Q: Which surface of D-arabinose 5-phosphate isomerase from Methanomassiliicoccales does this antibody cover, and what does it offer a binder? The two chains of the antibody are the heavy chain (HC) and the light chain (LC), each numbered sequentially from its own first residue.
The target sequence: MVDIEKSFQETLVGDVYEILVQEPVVIRQGTKIRDAIEEMLRNPTSHVVYVVDDDMKLVGAVTTAAVLEMIGYKVGVMGASTLSFLRFMRDTLKDDIDSAMRKVSSVKRETRITDALNIMIKNRWDSLPVVDDEGRLVGELVSLELFHKGKDLFE
The starting antibody, variable domains only: VH: EVQLVQSGAEVKKPGESLKISCKGSGYIFTRYAIGWVRQMPGKGLEWMGIINTLFLVARYSPSFQGQVTISADKSISTAYLQWSSLKASDTAMYYCARHNLFRDALDFWGQGTLVTVSS VL: DIVMTQSPDSLAVSLGERATINCKSSQSLLSNEGILILLAWYQQKPGQPPKLLIYWNSRRFSGVPDRFSGSGSGTDFTLTISSLQAEDVAVYYCQQTRFTPRTFGQGTKVEIK

The predicted pose of the binder on its target:
Amino acid sequence: MVDIEKSFQETLVGDVYEILVQEPVVIRQGTKIRDAIEEMLRNPTSHVVYVVDDDMKLVGAVTTAAVLEMIGYKVGVMGASTLSFLRFMRDTLKDDIDSAMRKVSSVKRETRITDALNIMIKNRWDSLPVVDDEGRLVGELVSLELFHKGKDLFE
Amino acid sequence: EVQLVQSGAEVKKPGESLKISCKGSGYIFTRYAIGWVRQMPGKGLEWMGIINTLFLVARYSPSFQGQVTISADKSISTAYLQWSSLKASDTAMYYCARHNLFRDALDFWGQGTLVTVSS
Amino acid sequence: DIVMTQSPDSLAVSLGERATINCKSSQSLLSNEGILILLAWYQQKPGQPPKLLIYWNSRRFSGVPDRFSGSGSGTDFTLTISSLQAEDVAVYYCQQTRFTPRTFGQGTKVEIK
């Protein structure tokens, strides 16, 4: 619950857990791209899948847009043969997610919401992974709810 | 309503195997880890270990490493604590508890399973 | 392993009076940024499983009465029951949650005087 008496600039990610932090969509490092796509399909409202190691430490992220661009670009380039396209898709889907993932910024439970918002705006991200001191992924802060709740707090 | 329901009390002899269960309901099982806590008769709480229910990776307190096996079956939202060969010193109450990764706390607890090992 | 030491082992307090339970850790439980304290408090009534009271040293879990509060810093922590009620008779445990294994204190029994 957000403390109504606490100013927006003093509010931490931890203070908005009940409202603005959701469970991240995660896959294990070394997972195949196909399995990442399956996880995205099981979670159609999420635009990011986070890659973690066996200890839940954040390694990187894969966006649905990046995967679709990868597939769409290759379709356009290959345009000559349906069989060649299907073979290429099959081989690409067998690659490790490490080839498609990127490093991402994270925030902590004690990060100020204003700092988190600035990171989202600067990078044009809808959400941010929340990690602990050991880098373990413990949540996902979501941008649309942040703007909505910020409006409610100041109106 | 979040609930953790544990299997019933057990009376065993030394050397026997045992697997006790903890079924979670009222929440998405794979979103929270399950911890196991021992309480020997008249004693305090001892953290035994934890299992990541998404990837099924267990971590143990050094005192319990190699002494027990922590596992889970996410298809039925159930975690397990298992001994291959019980000792009289394993006589205790065993609790499972849901670990909230964000809050770093055991927020909901099972009712406990009393294990009695007598020769 | 982080040793958690509670004092006193047992405490008798009159109804409506303040109960104070201390917990000391062998290492700092302060987060790297110096803001969160990774400590939890649990209440275990006779014949019942433990229940979470406090997380991050000072935050009350849902449904926990306002008379329960946590304070302290670094390595020295306090659970306070501002006005003891009959239903507060229990054993109270602190737990550090910064390091693995996430060790508990030995417990403090609170009774009515």

A: In the model, it covers a patch built from helix, strand and loop. The middle is largely nonpolar, with the target's Val13, Gly14, Tyr17, Val21, Val130 and Val138, and Ile27, Val52 and Met56 lie to one side. Charged residues surround it: acidic Asp15, Glu18, Glu23, Asp55, Glu110 and Asp133, and basic Lys108, Arg109, Arg112 and Arg136. Structures and binding effects alike are computed here; no experiment stands behind them.

Q: The first round pairs HC Arg103Pro with LC Glu33Asp. In the baseline, Arg103 in CDR-H3 lies against the target's Tyr17 and forms a salt bridge with its Glu18. Glu33 in CDR-L1 pairs with the target's Lys108 and contacts Glu110. Is this variant predicted to be a poorer binder of the target than the baseline?

A: Yes, a much poorer binder by prediction, so the baseline stays. The model gives no reliable placement for either new residue. Proline offers less side chain to lie against Tyr17, which may contribute, but the two mutations can't be separated.

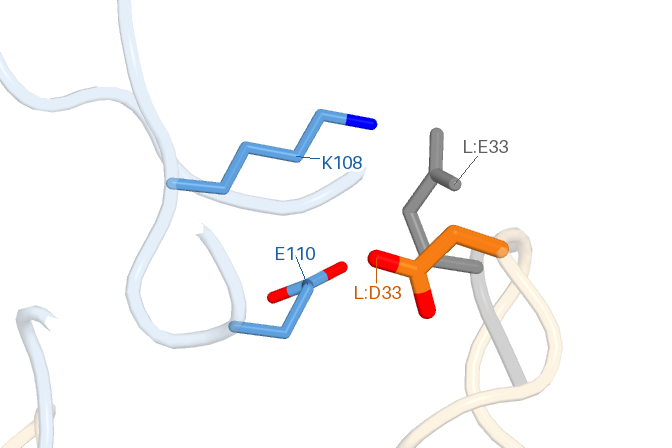
LC Glu33Asp near target residues Lys108 and Glu110, with the old side chain in gray, the new one in orange and the target in blue. The close-ups each come from a single predicted structure, whose polar contacts are dashed; a bond that most other predictions lack is treated as absent in the text.

Q: Next come HC Phe102Leu and HC Arg103Ser, neighbours in CDR-H3. Phe102 sits among the target's Val13, Gly14, Tyr17, Val21, Arg109, Val130 and Val138, and its backbone hydrogen-bonds to Arg109. Arg103 has the Tyr17 and Glu18 contacts already described. We have to decide which designs to keep, so should this one bind the target worse than the baseline?

A: Yes, much worse than the baseline is the prediction, and neither mutation is kept. The new contacts can't be read with any confidence. Leucine is smaller than phenylalanine and not aromatic, so it probably fills the nonpolar patch less well, though the serine changes at the same time.

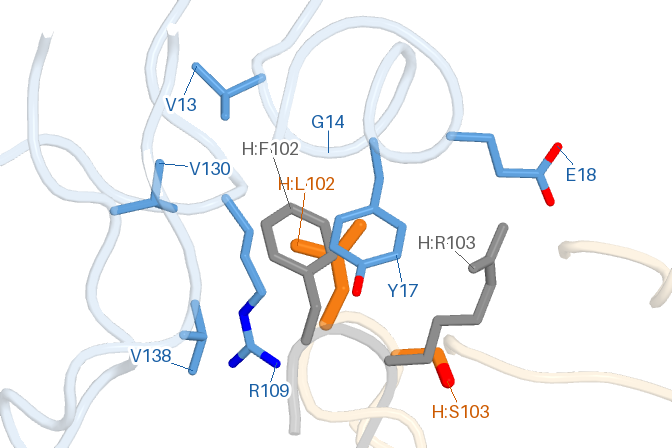
HC Phe102Leu and HC Arg103Ser beside target residues Val13, Gly14, Tyr17, Glu18, Arg109, Val130 and Val138.

Q: This round combines HC Phe102Gln with LC Asn32Asp. Phe102 is the same central aromatic. Asn32, in CDR-L1, rests against the target's Asp133 and hydrogen-bonds to it through its own backbone. What is the predicted consequence for target engagement?

A: Probably much weaker engagement, and the baseline is unchanged. Neither replacement has a trustworthy modelled position. Glutamine puts a polar side chain where phenylalanine met several valines, a likely handicap. What the aspartate does can't be told from this pair.

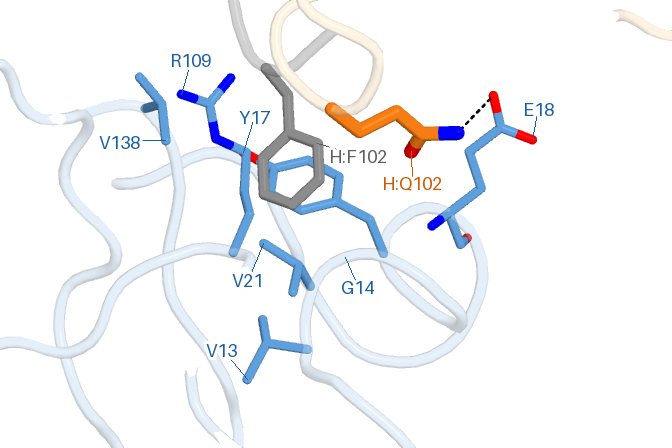
HC Phe102Gln with target residues Val13, Gly14, Tyr17, Glu18, Val21, Arg109 and Val138.

Q: Three mutations arrive together: HC Tyr32Lys, HC Leu101Ile and LC Ser31Tyr. Tyr32, in CDR-H1, only grazes the target's Tyr17 and Glu23. Leu101, in CDR-H3, lies against Val138, and Ser31, in CDR-L1, hydrogen-bonds to Glu110. Is the variant predicted to be a poorer binder than the baseline?

A: Yes, a far poorer binder in the prediction, so all three are dropped. The modelled interface is too uncertain to show what the new residues touch. The contacts don't explain the result, and no single mutation can be blamed.

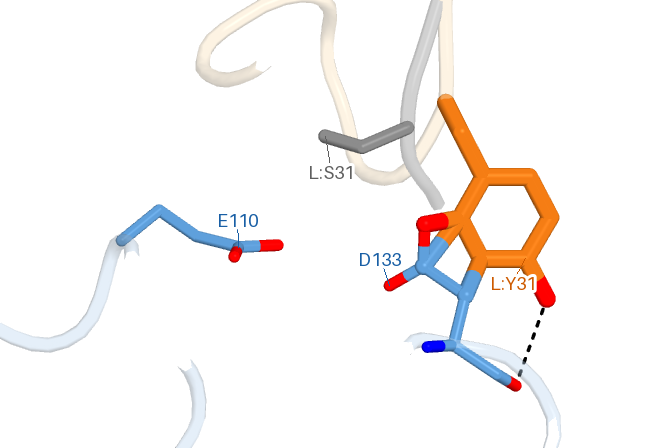
LC Ser31Tyr near target residues Glu110 and Asp133.

Q: Here HC Phe102Gln returns, now with HC Arg103Leu. The residues being replaced are again the aromatic in the valine-rich patch and the arginine beside the target's Tyr17 and Glu18. If we are choosing designs to keep, should this one bind worse than the baseline?

A: Yes, it is expected to bind much worse than the baseline, which stays as it is. No dependable contacts emerge for either side chain. Glutamine's polarity again looks poorly matched to the valines, but the leucine's share is unknown.

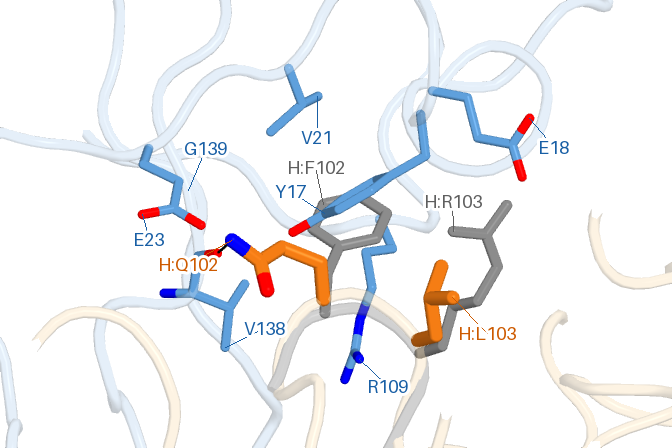
HC Phe102Gln and HC Arg103Leu around target residues Tyr17, Glu18, Val21, Glu23, Arg109, Val138 and Gly139.

Q: The next pair is HC Phe55Asp and HC Phe102Tyr. Phe55, in CDR-H2, meets the target's Ile27, Arg28, Val52 and Met56, and its backbone hydrogen-bonds to Arg28. Phe102 keeps its central place in the baseline. What does the prediction say about target engagement?

A: Probably much weaker engagement, so neither mutation is carried forward. The new side chains can't be placed reliably. Aspartate brings a negative charge to a spot lined by Ile27, Val52 and Met56, which is a plausible cost. Tyrosine's part isn't isolated.

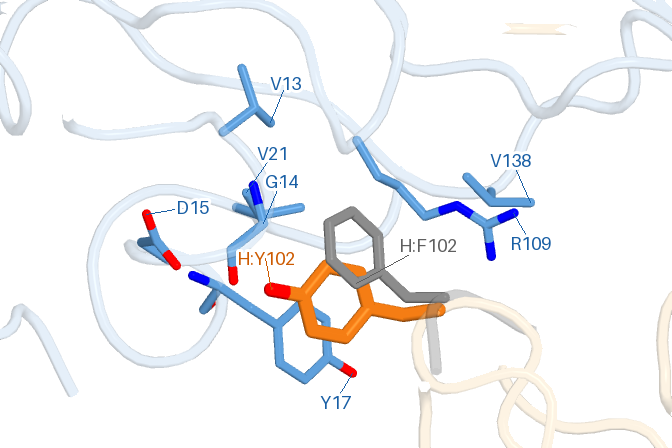
HC Phe102Tyr, laid onto the earlier design's pose, near target residues Val13, Gly14, Asp15, Tyr17, Val21, Arg109 and Val138.

Q: This round makes HC Leu101Ile and HC Asp104Ile, both in CDR-H3. Leu101 touches the target's Val138. Asp104 forms a salt bridge with Arg109, although the target's Asp132, also negative, is close by. Is the variant predicted to bind the target more poorly than the baseline?

A: Yes, far more poorly by prediction, and the baseline holds. The model leaves the new contacts unresolved. Isoleucine at 104 has no charge to pair with Arg109, a likely loss, but Leu101Ile may also matter.

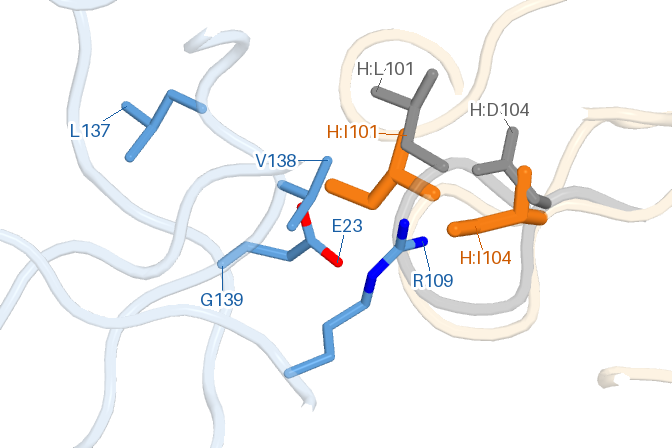
HC Leu101Ile and HC Asp104Ile, laid onto the earlier design's pose, with target residues Glu23, Arg109, Leu137, Val138 and Gly139.

Q: Now HC Tyr32Ile, HC Phe102Tyr and LC Ile35Lys are tried together. Tyr32 makes only its slight contact with the target's Tyr17 and Glu23, Phe102 fills the central patch, and Ile35, in CDR-L1, lies against Glu110. We need to know whether to keep it: should it bind worse than the baseline?

A: Yes, worse than the baseline in the prediction, so it is set aside. This time the contacts can be read. Ile32 has no lasting contact with the target. Tyr102 keeps most of phenylalanine's neighbours and adds hydrogen bonds to the backbone of Val13 and Gly14. Lys35 still touches Glu110 but comes near the target's positive Arg112. Elsewhere, HC Asn100 loses a hydrogen bond to Tyr17, and LC Glu33 loses its salt bridge with Lys108. With gains and losses mixed, the contacts don't settle the cause.

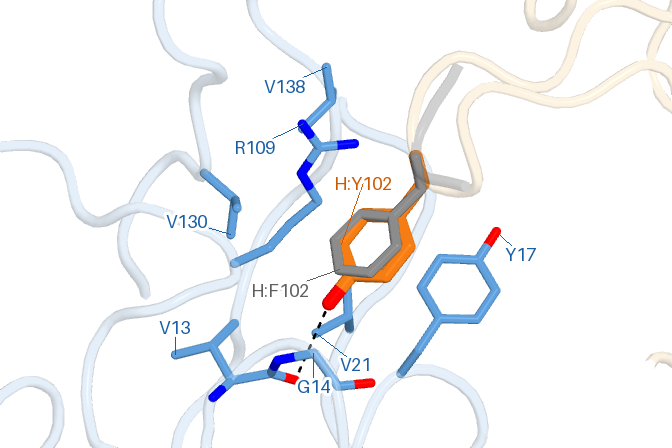
HC Phe102Tyr among target residues Val13, Gly14, Tyr17, Val21, Arg109, Val130 and Val138.

Q: HC Phe102Tyr appears again, this time with LC Glu33Asp. The baseline has phenylalanine in the central patch and Glu33 paired with the target's Lys108 beside Glu110. What is the predicted consequence for target engagement?

A: Probably much weaker engagement, and the baseline is retained. Neither new residue has a believable set of contacts. Aspartate keeps the negative charge but is shorter than glutamate, so it may reach Lys108 less well. The tyrosine could equally be involved.

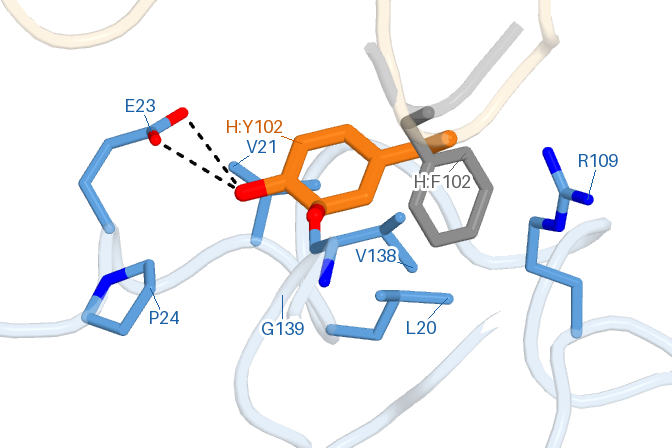
HC Phe102Tyr near target residues Leu20, Val21, Glu23, Pro24, Arg109, Val138 and Gly139.

Q: This round brings HC Asn100Lys and LC Ile35Arg. Asn100, in CDR-H3, hydrogen-bonds to the target's Tyr17, while Ile35 rests against Glu110. Is the variant predicted to be a poorer binder than the baseline?

A: No, it is predicted to be a better binder, and both mutations join the baseline. Lys100 keeps the hydrogen bond to Tyr17 and also lies against it. Arg35 reaches Leu12, Glu110 and Arg112 and hydrogen-bonds to Glu110 through both side chain and backbone. The salt bridge from LC Glu33 to Lys108 disappears, so it isn't indispensable. Arginine's length and positive charge probably suit the spot beside Glu110, despite nearby Arg112, but the pair shares the credit.

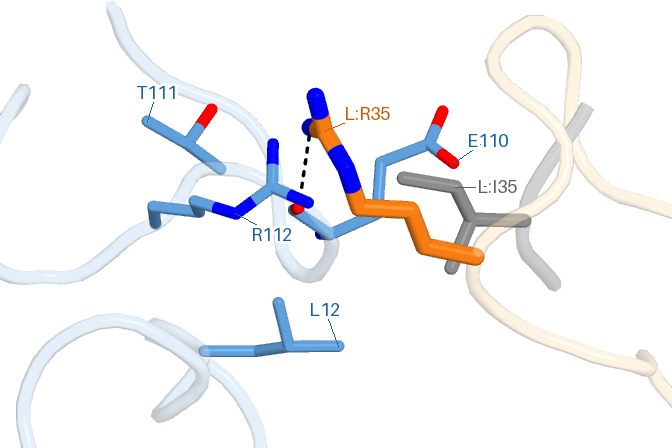
LC Ile35Arg with target residues Leu12, Glu110, Thr111 and Arg112.

Q: From that new baseline, HC Asp104Gly is combined with LC Arg59Ser. Asp104 now has only a faint contact with the target's Arg109. Arg59, in CDR-L2, forms a salt bridge with Asp15. Should this design bind worse than the baseline, or is it one to keep?

A: It should bind much worse than the baseline, by prediction, and neither mutation is kept. The new interface isn't modelled with confidence. Serine carries no charge to pair with Asp15, a likely part of the loss, though the glycine also removes a charge.

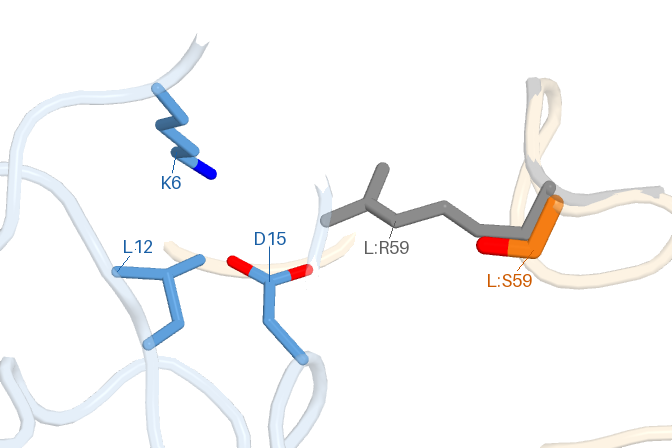
LC Arg59Ser, laid onto the earlier design's pose, near target residues Lys6, Leu12 and Asp15.

Q: The next variant carries HC Phe102Val and LC Arg35Trp. Phe102 still occupies the valine-rich centre, and Arg35 has the contacts with the target's Leu12, Glu110 and Arg112 gained earlier. What is the predicted effect on target engagement?

A: Probably much weaker engagement, so the baseline keeps Phe102 and Arg35. The replacements' contacts are too uncertain to interpret. Valine is much smaller than phenylalanine and probably leaves the central patch underfilled, while tryptophan gives up arginine's charge. Their shares can't be separated.

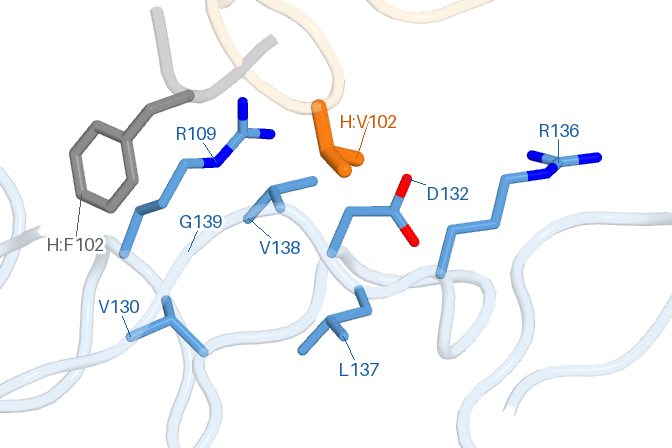
HC Phe102Val, laid onto the earlier design's pose, near target residues Arg109, Val130, Asp132, Arg136, Leu137, Val138 and Gly139.

Q: Now HC Ala33Phe is paired with HC Phe102Trp. Ala33, in CDR-H1, has no lasting contact with the target. Phe102 has its usual nonpolar neighbours and its backbone hydrogen bond to Arg109. Is this variant predicted to bind more poorly than the baseline?

A: No, it is predicted to bind better, and both mutations are carried forward. Phe33 now meets the target's Met56. Trp102 keeps all of phenylalanine's contacts and adds Gly139. HC Asp104 also gains a salt bridge with Arg136, while HC Arg103 no longer lies against Tyr17. The larger aromatic surface probably helps, but the round doesn't say which mutation matters more.

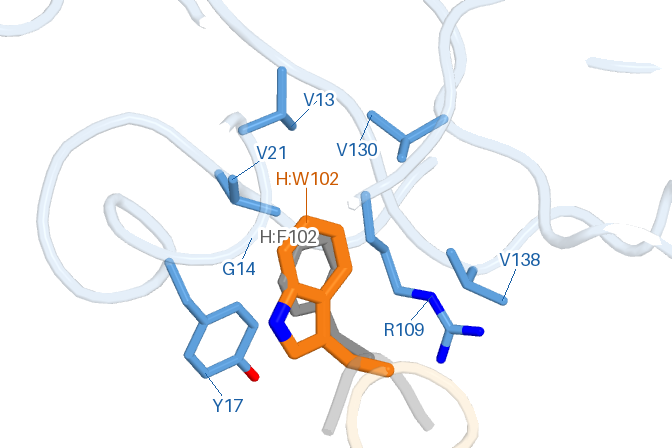
HC Phe102Trp among target residues Val13, Gly14, Tyr17, Val21, Arg109, Val130 and Val138.

Q: Three changes come next: HC His99Glu, HC Arg103Phe and LC Asn32Asp. His99, in CDR-H3, has no lasting contact with the target. Arg103 retains its salt bridge with Glu18, and Asn32 sits by Asp133. For deciding what to keep, should this design bind worse than the baseline?

A: No, it should bind better, according to the prediction, and all three enter the baseline. Phe103 trades the salt bridge for contact with Tyr17. Asp32 forms a salt bridge with Lys108 and adds a backbone hydrogen bond to Glu110, although the target's Asp133 is also negative. Glu99 still touches nothing steadily, so its role is unexplained. The opposite charges of Asp32 and Lys108 are a likely help, but no mutation is isolated.

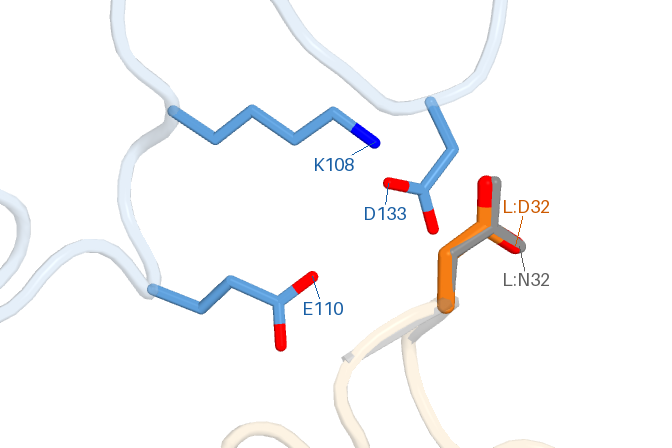
LC Asn32Asp near target residues Lys108, Glu110 and Asp133.

Q: This round tests HC Leu54Phe and LC Leu38Phe. Leu54, in CDR-H2, has a marginal contact with the target's Val26, and Leu38, in CDR-L1, has one with Arg109. What is the predicted consequence for target engagement?

A: Probably no real change in engagement, so the baseline stays without them. Both phenylalanines touch their neighbours more firmly, but HC Val57 loses its contact with Asp54. That loss may offset the extra aromatic contact.

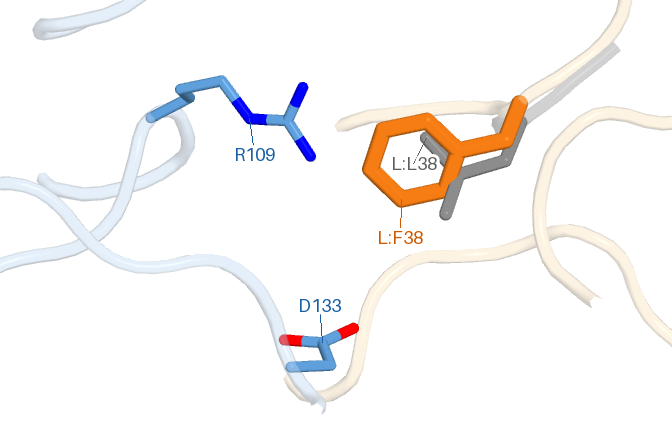
LC Leu38Phe beside target residues Arg109 and Asp133.

Q: Which design is the overall best, and how does it compare with the start?

A: It is the baseline that took in HC His99Glu, HC Arg103Phe and LC Asn32Asp, on top of HC Ala33Phe, HC Asn100Lys, HC Phe102Trp and LC Ile35Arg. It is predicted to bind far better than the starting antibody.
The overall best design: VH: EVQLVQSGAEVKKPGESLKISCKGSGYIFTRYFIGWVRQMPGKGLEWMGIINTLFLVARYSPSFQGQVTISADKSISTAYLQWSSLKASDTAMYYCAREKLWFDALDFWGQGTLVTVSS VL: DIVMTQSPDSLAVSLGERATINCKSSQSLLSDEGRLILLAWYQQKPGQPPKLLIYWNSRRFSGVPDRFSGSGSGTDFTLTISSLQAEDVAVYYCQQTRFTPRTFGQGTKVEIK

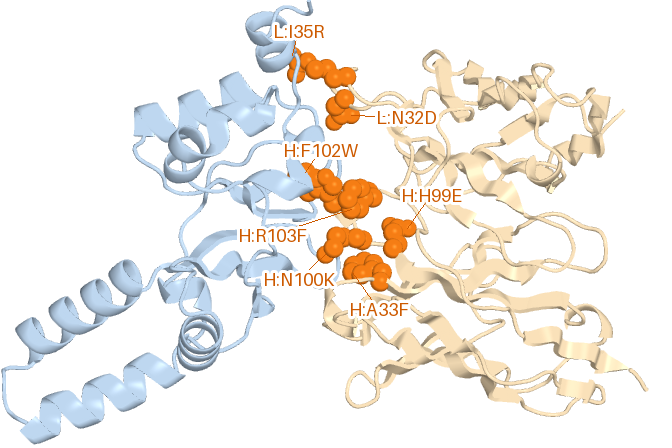
The whole final complex, with the target in pale blue, the binder in pale orange and the side chains that differ from the start as orange spheres.

Q: What, then, does this target want from a binder?

A: The predictions favor a large aromatic at HC 102, set among the target's valines, Tyr17 and Arg109. Phenylalanine serves there and tryptophan appears in a better design, while leucine, glutamine, valine and tyrosine appear only in weaker ones, always with other mutations. HC 103 seems to suit phenylalanine against Tyr17; proline, serine and leucine all sit in losing combinations. Phenylalanine at HC 33 and HC 55 meets Met56, and aspartate at HC 55 looks risky.

Around that core, charge should be matched. The predictions favor arginine at LC 59 for Asp15, arginine at LC 35 beside Glu110, lysine at HC 100 near Tyr17 and Glu23, and aspartate at HC 104 for Arg109. Aspartate at LC 32 can pair with Lys108, but it appears in both a losing and a winning combination, so its value depends on its companions or remains unproven. Glutamate at LC 33 is the safer choice, since both variants with aspartate there fare much worse.

What to avoid is shrinking or adding polarity at the central aromatic, and removing charges that have a partner on the target. Extra aromatic bulk at the margins, as at HC 54 and LC 38, isn't predicted to add anything. Since every round changes more than one residue, these are leads for single-mutation tests, not settled rules.